# Redesigning a minibinder for a Marinobacterium cupin 2 domain-containing protein

Target, the Marinobacterium cupin: MTQVNNLLTNLPDASTAEVFEALAGAKGVEIERIVSHGQSSPEIGWCEQDRNEWVMVLRGAARIDFDATEDAGLGKSAELREGDSLNIPAGCRHRVGWTTPDFPTVWLAVHYPADQDPFGEAS

Starting binder: MRFTFDLENEEEVEALREYYARELRKALERAKRNGKDDPEEKRRIVAEFAEQMRRDLKEGKLTIQR

Here is the predicted structure of the unmutated complex.
């Protein structure tokens, strides 16, 4: 049964750890909400995924860092505020450098297959 | 997004220690700001961290979900 869901109300308590909630999906595609409250990635190591990740900050503030040794042309970091979105290509090394400790950050994340370009033509 | 640490690699174990210490400190500081700094609440926060670490651990590796 289809229901209207508001991702910004009745947020789970992320004070100790980020909370991940699966919202929708299909083969190769995952859509999830993430709630953070000041967490950031480990300082050693990078996240590198075999799928693309499109991510949007619905509320809050965050910074995503990129591995500068990859020379990806994206710069070393991206600051995201409410309404900002970013597509992280498959294989792109990144991590969450910061999320604001002042209030919850709510993310909408879409993982989708590496052989698709969200802005390109289908072949 | 997942960060996996090899528990037989000393550099990765040290990075893991630093990560949990940092995140626990931030959680305790948030509790202080919110007026939840009594000993019972601190114990609850530490217990939740220990449980999260247990959930992240498998087969000689520890995996942190973003």
């Amino acid at each position: 049964m289809t229901q209207v869901n508001n991702l910004l109300t009745n947020l789970p308590d992320a004070s100790t750890a980020e909370v991940f909630e699966a919202l929708a999906g299909a083969k190769g595609v995952e859509i999830e909400r993430i709630v953070s409250h000041g967490q950031s990635s480990p300082e050693i190591g990078w996240c590198e995924q075999d799928r693309n990740e499109w991510v949007m900050v619905l509320r809050g503030a965050a910074r995503i860092d990129f591995d500068a040794t990859e020379d990806a042309g994206l710069g070393k970091s991206a600051e995201l505020r409410e309404g900002d979105s970013l597509n992280i290509p498959a294989g792109c090394r990144h991590r969450v450098g910061w999320t604001t400790p002042d209030f919850p950050t709510v993310w909408l994340a879409v993982h989708y297959p590496a052989d698709q370009d969200p802005f390109g033509e289908a072949s | 997004m997942r960060f996996t640490f090899d528990l037989e690699n000393e550099e990765e174990v040290e990075a893991l220690r630093e990560y949990y210490a940092r995140e626990l400190r931030k959680a305790l500081e948030r509790a202080k700001r919110n007026g939840k700094d009594d000993p019972e609440e601190k114990r609850r926060i530490v217990a939740e961290f220990a449980e999260q670490m247990r959930r992240d651990l498998k087969e000689g590796k520890l995996t942190i979900q973003r």

All structures and binding changes here are computer predictions, not laboratory measurements.

## 1. Binder positions 5 and 23

Q: Any binding penalty from leucine in place of Phe5 and arginine in place of Glu23?

A: Yes, a predicted penalty, so the starting design remains the current lead. Phe5 rests on target Pro42, while Glu23 only grazes target Gly38, Gln39 and Ser40. The variant cannot be placed reliably, leaving the cause open.

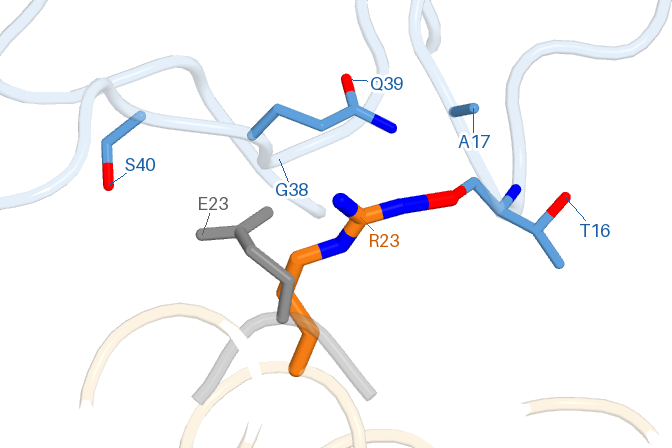
Arginine (orange) in place of Glu23 (gray), with target Gly38, Gln39 and Ser40 (blue). Dashes in these pictures mark polar contacts in a single prediction; a bond that most other predictions lack is treated as absent in the text.

## 2. Binder positions 11, 19, 23 and 65

Q: Could you tell me whether aspartate in place of Glu11 and Glu23, phenylalanine in place of Tyr19 and arginine in place of Gln65 improve affinity?

A: No, predicted affinity drops. In the current lead, Glu11 lies against target Ile44, Tyr19 against target Ser41 and Pro42, and Gln65 against target Phe20. Shortening the acids, removing a hydroxyl or adding charge could each matter, but the variant's pose is uncertain.

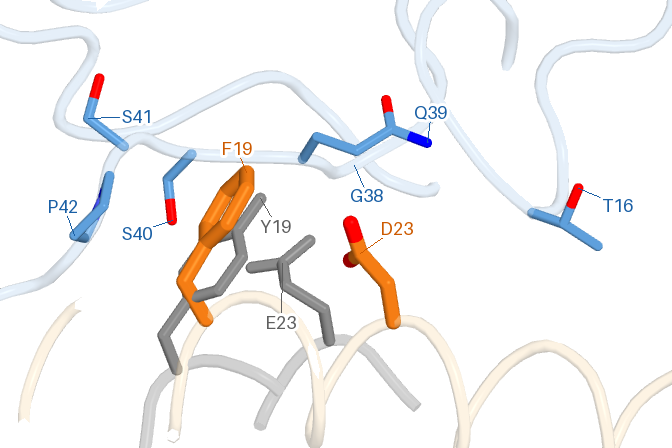
Phenylalanine in place of Tyr19 and aspartate in place of Glu23, with target Gly38 to Pro42.

## 3. Binder positions 2, 4, 15 and 19

Q: Do tyrosine in place of Arg2, valine in place of Thr4, glycine in place of Ala15 and tryptophan in place of Tyr19 leave binding better or worse?

A: Better, by prediction, and this becomes the current lead. Trp19, in the first helix, still covers target Ser41 and Pro42 and adds a hydrogen bond to the target's Ser40 backbone, as Arg22 loses its bonds to that serine. The other three new residues have little contact, so the indole is a plausible, unproven contributor.

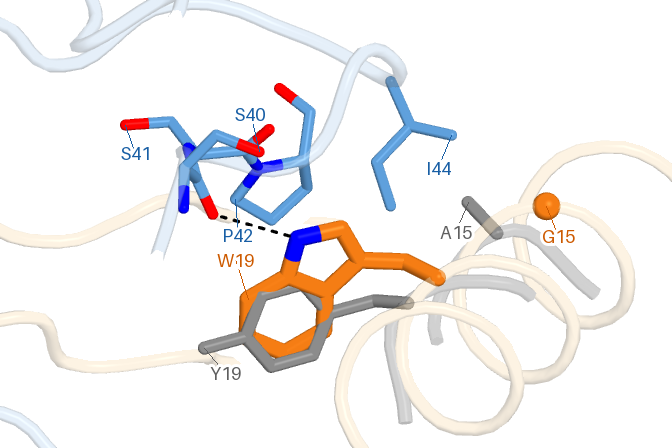
Tryptophan in place of Tyr19 and glycine in place of Ala15, with target Ser40, Ser41, Pro42 and Ile44.

## 4. Binder positions 1, 19, 22 and 30

Q: What happens with proline in place of Met1, tyrosine in place of Trp19, glutamate in place of Arg22 and lysine in place of Arg30?

A: Predicted binding deteriorates sharply, with no dependable pose. The variant gives up the indole, Met1's packing on target Cys47 and His94, and the arginine that hydrogen-bonds to the target backbone at Ser15 and His37.

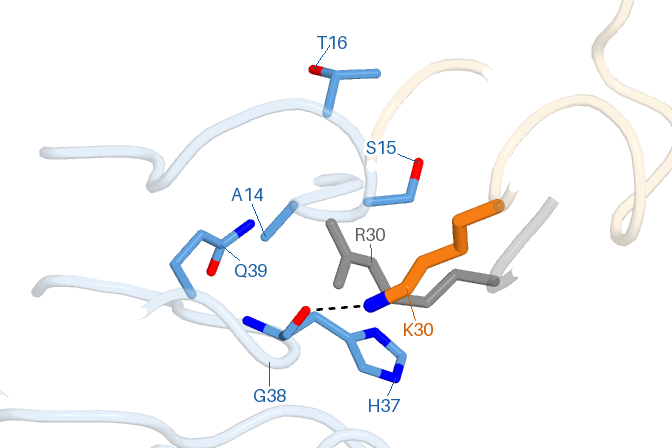
Lysine in place of Arg30, with target Ser15 and His37.

## 5. Binder positions 3 and 66

Q: Do tryptophan in place of Phe3 and glutamine in place of Arg66 hurt binding?

A: Yes, they are predicted to hurt. Phe3 nestles against target Ser41, Pro42 and Gly45 to Cys47, and Arg66 forms a salt bridge with target Glu53. Neutral glutamine cannot form that bridge, though the variant's own contacts are unresolved.

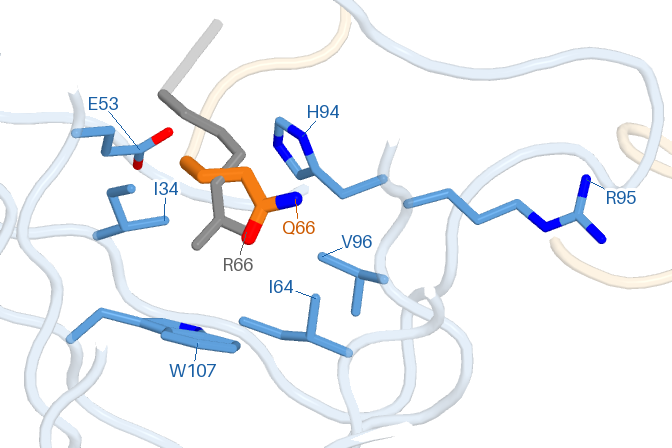
Glutamine in place of Arg66, with target Ile34, Glu53, Val96 and Trp107.

## 6. Binder positions 5, 36 and 49

Q: Any penalty from methionine in place of Phe5, asparagine in place of Lys36 and valine in place of Phe49?

A: Yes, a large predicted one. Phe5 now leans on target Ile44, Lys36 skims target Asp13, and Phe49, in the second helix, covers target Thr16. Losing the rings may weaken packing, but no trustworthy pose confirms it.

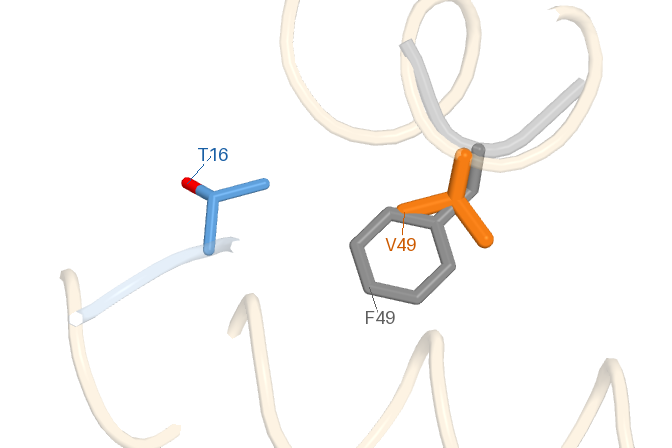
Valine in place of Phe49, overlaid on the earlier pose, with target Thr16.

## 7. Binder positions 30 and 45

Q: Might leucine in place of Arg30 and valine in place of Ile45 improve affinity?

A: Yes, computed affinity improves, and both are kept. Leu30 trades hydrogen bonds for packing on target Ser15 and His37, suggesting that a nonpolar side chain suffices there. Val45 retains contact with target Thr16, where binder Ala27 joins it. Binder Arg33 gains a salt bridge to target Asp102, and Arg66 switches from target Glu53 to Glu18.

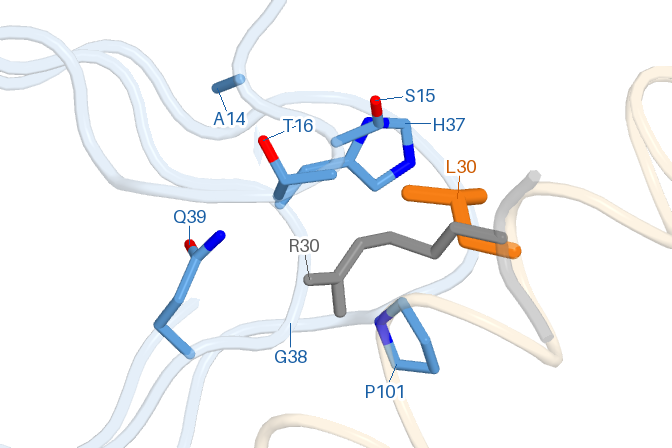
Leucine in place of Arg30, with target Ser15 and His37.

## 8. Binder positions 16 and 22

Q: Is binding better or worse with phenylalanine in place of Leu16 and glutamate in place of Arg22?

A: Far worse, as modelled, with no settled pose. Leu16 only brushes target Ile44, and Arg22 target Glu43. Repulsion between the two glutamates is possible, as is crowding by the new ring.

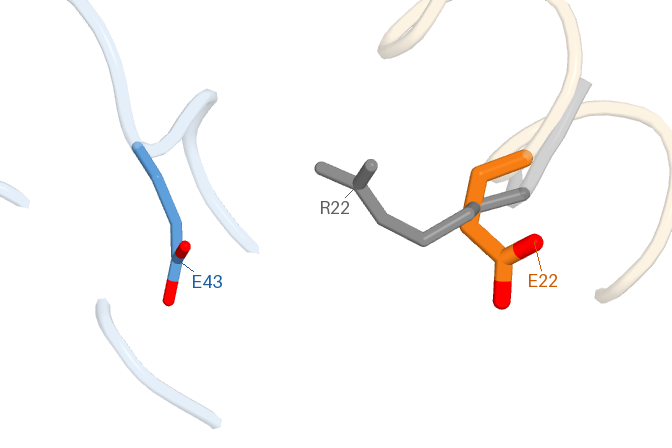
Glutamate in place of Arg22, with target Glu43.

## 9. Binder positions 3, 12, 22 and 27

Q: What happens with tyrosine in place of Phe3, leucine in place of Glu12, glycine in place of Arg22 and lysine in place of Ala27?

A: Binding is expected to deteriorate greatly, and the pose is unclear. Lysine may not fit where Ala27 meets target Thr16, tyrosine adds a hydroxyl to a well-packed ring, and glycine may loosen the first helix.

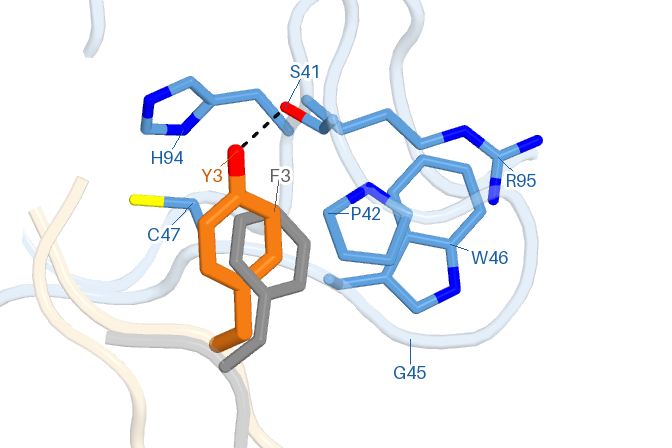
Tyrosine in place of Phe3, with target Pro42, Trp46, Cys47 and Arg95.

## 10. Binder positions 2 and 52

Q: Do arginine in place of Tyr2 and arginine in place of Gln52 hurt binding?

A: No, they are predicted to help, and both carry forward. Gln52 has no lasting contact, whereas the longer arginine reaches from the second helix to hydrogen-bond with the target's Thr16 backbone. That seems the likelier benefit, since either residue at position 2 merely grazes target Cys47.

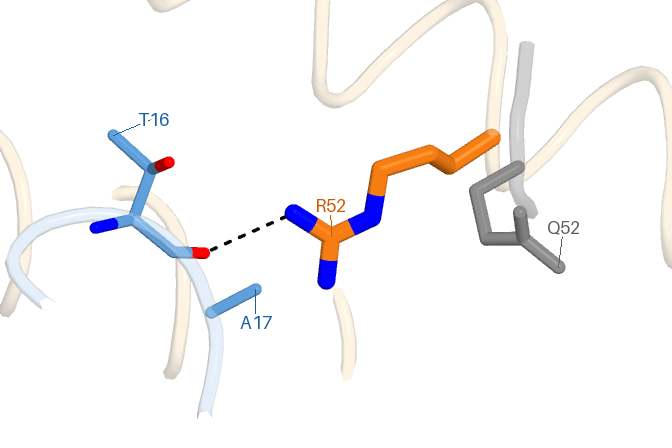
Arginine in place of Gln52, with target Thr16 and Ala17.

## 11. Binder positions 26 and 45

Q: Any penalty from phenylalanine in place of Lys26 and tyrosine in place of Val45?

A: Yes, a heavy predicted penalty, without a reliable pose. Lys26 hydrogen-bonds to target Ser40 and the Gly38 backbone, which a phenyl ring cannot do. Tyrosine may also be too bulky beside target Thr16, where valine and isoleucine both fit.

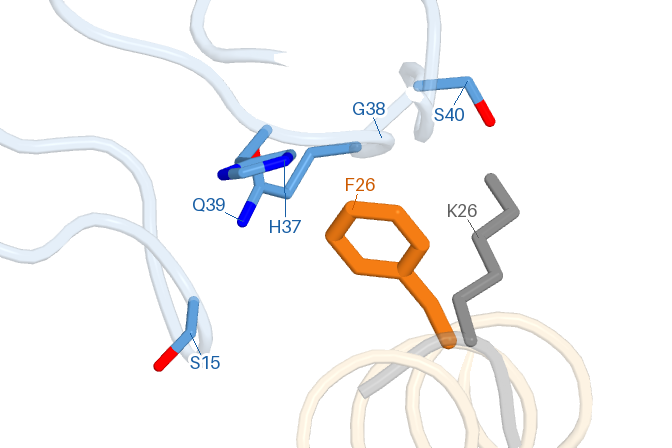
Phenylalanine in place of Lys26, overlaid on the earlier pose, with target Gly38 and Ser40.

## 12. Binder positions 3, 64 and 66

Q: Could you tell me whether tryptophan in place of Phe3, asparagine in place of Ile64 and glutamine in place of Arg66 improve affinity?

A: Yes, predicted affinity improves, making this the current lead. Trp3 keeps the phenylalanine's contacts, while Asn64 gives up packing on target Pro42. Gln66 hydrogen-bonds to target Glu18 through both backbone and side chain, and lies against target Phe20, Ile34, Val96 and Trp107. Two of these replacements fared worse in variant 5, so their value apparently depends on Asn64 or the intervening changes.

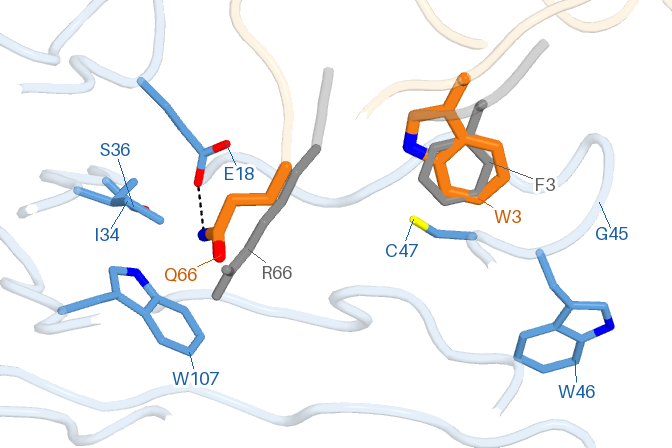
Tryptophan in place of Phe3 and glutamine in place of Arg66, with target Glu18, Ile34, Trp46 and Trp107.

## 13. Binder positions 1, 3, 30 and 64

Q: Do phenylalanine in place of Met1, threonine in place of Trp3, isoleucine in place of Leu30 and histidine in place of Asn64 leave binding better or worse?

A: Much worse, by prediction. Little Thr3 hardly reaches target Trp46 and Cys47, and the lost aromatic packing is probably costly. Phe1 moves from target Cys47 to Gln49, Ile30 exchanges target Ser15 for Pro101, and binder Gln66 loosens its hold on target Glu18.

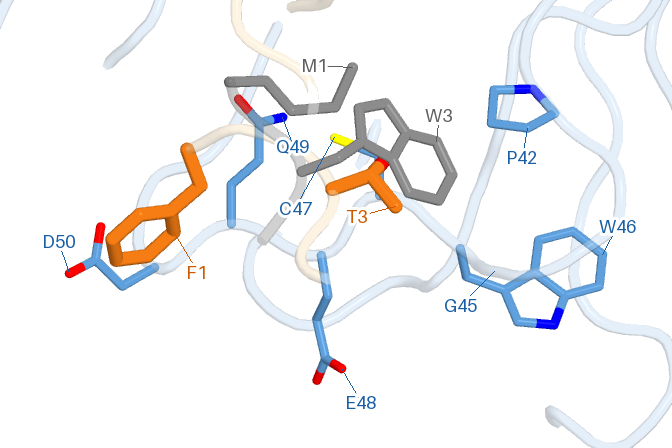
Threonine in place of Trp3 and phenylalanine in place of Met1, with target Trp46, Cys47 and Gln49.

## 14. Binder positions 1 and 16

Q: What happens with valine in place of Met1 and histidine in place of Leu16?

A: Modelled binding deteriorates steeply, and the pose is uncertain. Valine may be too short to match Met1's reach to target Cys47. Leu16 scarcely meets the target, so contacts say little about its role.

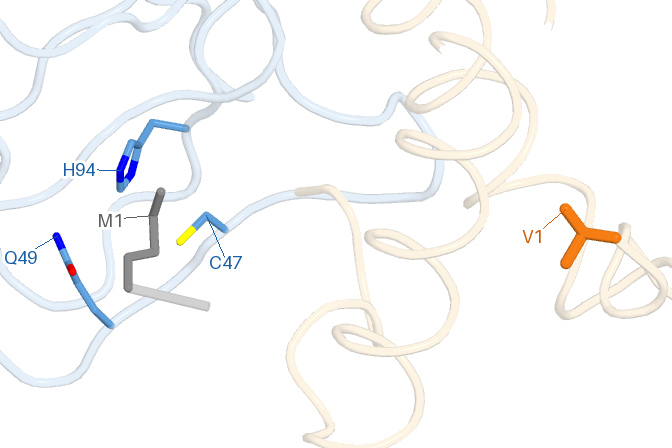
Valine in place of Met1, overlaid on the earlier pose, with target Cys47, Gln49 and His94.

## 15. Binder positions 26, 30, 65 and 66

Q: Do asparagine in place of Lys26 and Gln65, threonine in place of Leu30 and arginine in place of Gln66 hurt binding?

A: Yes, they are predicted to hurt badly. Asn26, seemingly too short, loses the hydrogen bonds to target Gly38 and Ser40. Thr30 keeps target His37 but loses Ser15, and Asn65 makes little contact. Arg66 forms a salt bridge with target Glu18 instead of glutamine's hydrogen bonds.

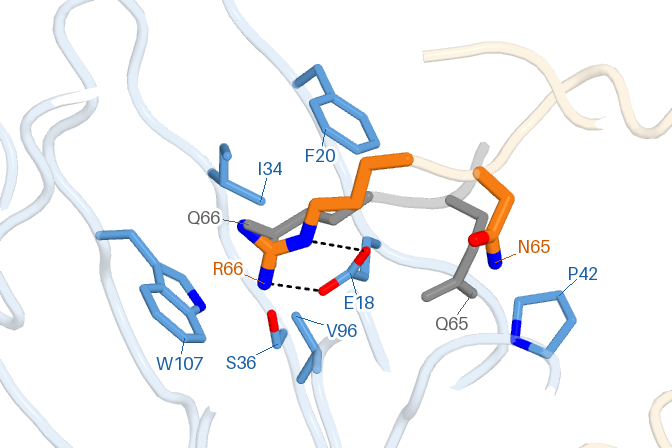
Arginine in place of Gln66 and asparagine in place of Gln65, with target Glu18, Phe20, Pro42 and Trp107.

## 16. Binder positions 5 and 34

Q: Any penalty from isoleucine in place of Phe5 and arginine in place of Asn34?

A: None; the prediction is a bonus, and both join the current lead. Asn34 has no stable contact, but Arg34 forms a salt bridge with target Asp13, a likely contributor. Ile5, like the phenylalanine, only skims target Ile44. Binder Gln65 gains a hydrogen bond to target Glu18.

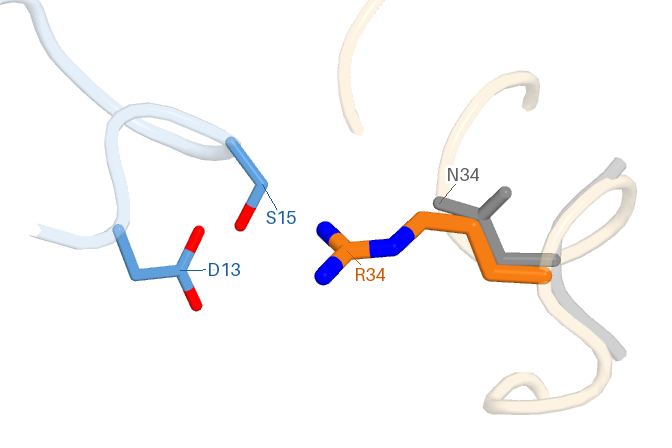
Arginine in place of Asn34, with target Asp13 and Ser15.

## 17. Binder positions 33 and 62

Q: Might threonine in place of Arg33 and phenylalanine in place of Leu62 improve affinity?

A: No, computed affinity drops sharply. Thr33 loses the salt bridge to target Asp102, Phe62 largely leaves target Pro42, and binder Gln65 and Gln66 shed hydrogen bonds to target Glu18. New backbone bonds from binder Arg2 and Val4 to target Glu48 and Trp46 apparently do not compensate.

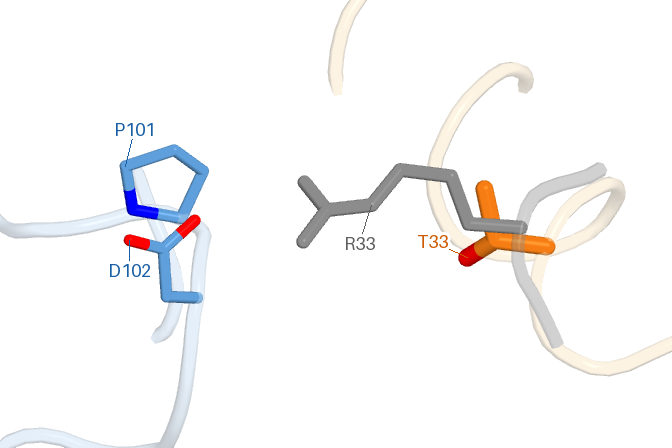
Threonine in place of Arg33, with target Pro101 and Asp102.

## What the predictions favor

Variant 16 is the best overall, with a confidently modelled interface and far better predicted binding than the start.

Final binder: MRWVIDLENEEEVEGLREWYARELRKALELAKRRGKDDPEEKRRVVAEFAERMRRDLKEGKLTNQQ

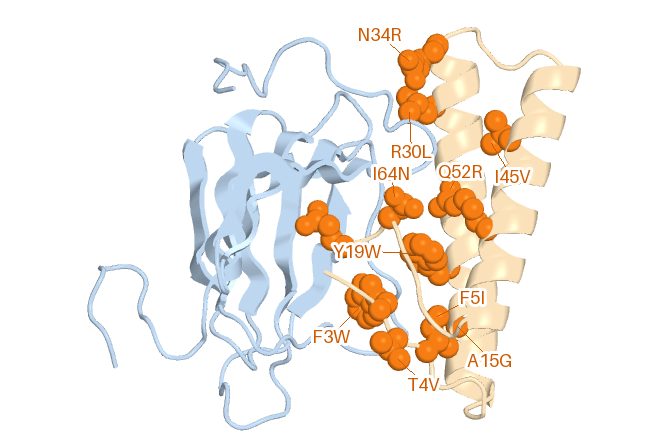
The final complex, with the target pale blue, the binder pale orange and changed side chains as orange spheres.

Every variant combines replacements, so individual preferences are inferences. The predictions favor large aromatics at binder positions 3 and 19, against the target's Ser40 to Cys47 stretch, flanked by Met1 and Leu62. They favor a long hydrogen-bond donor, Lys26, at target Gly38 and Ser40, and nonpolar Leu30 against target Ser15 and His37. Around target Thr16, compact Ala27 and Val45 pack alongside Phe49, while binder Glu48 and Arg52 supply hydrogen bonds. Arginines at 33 and 34 pair with target Asp102 and Asp13, and glutamines at 65 and 66 engage target Glu18.

The predictions discourage shrinking binder positions 3, 26 or 49, adding bulk at 27 or 45, and replacing Met1, Leu16, Arg22 or Arg33.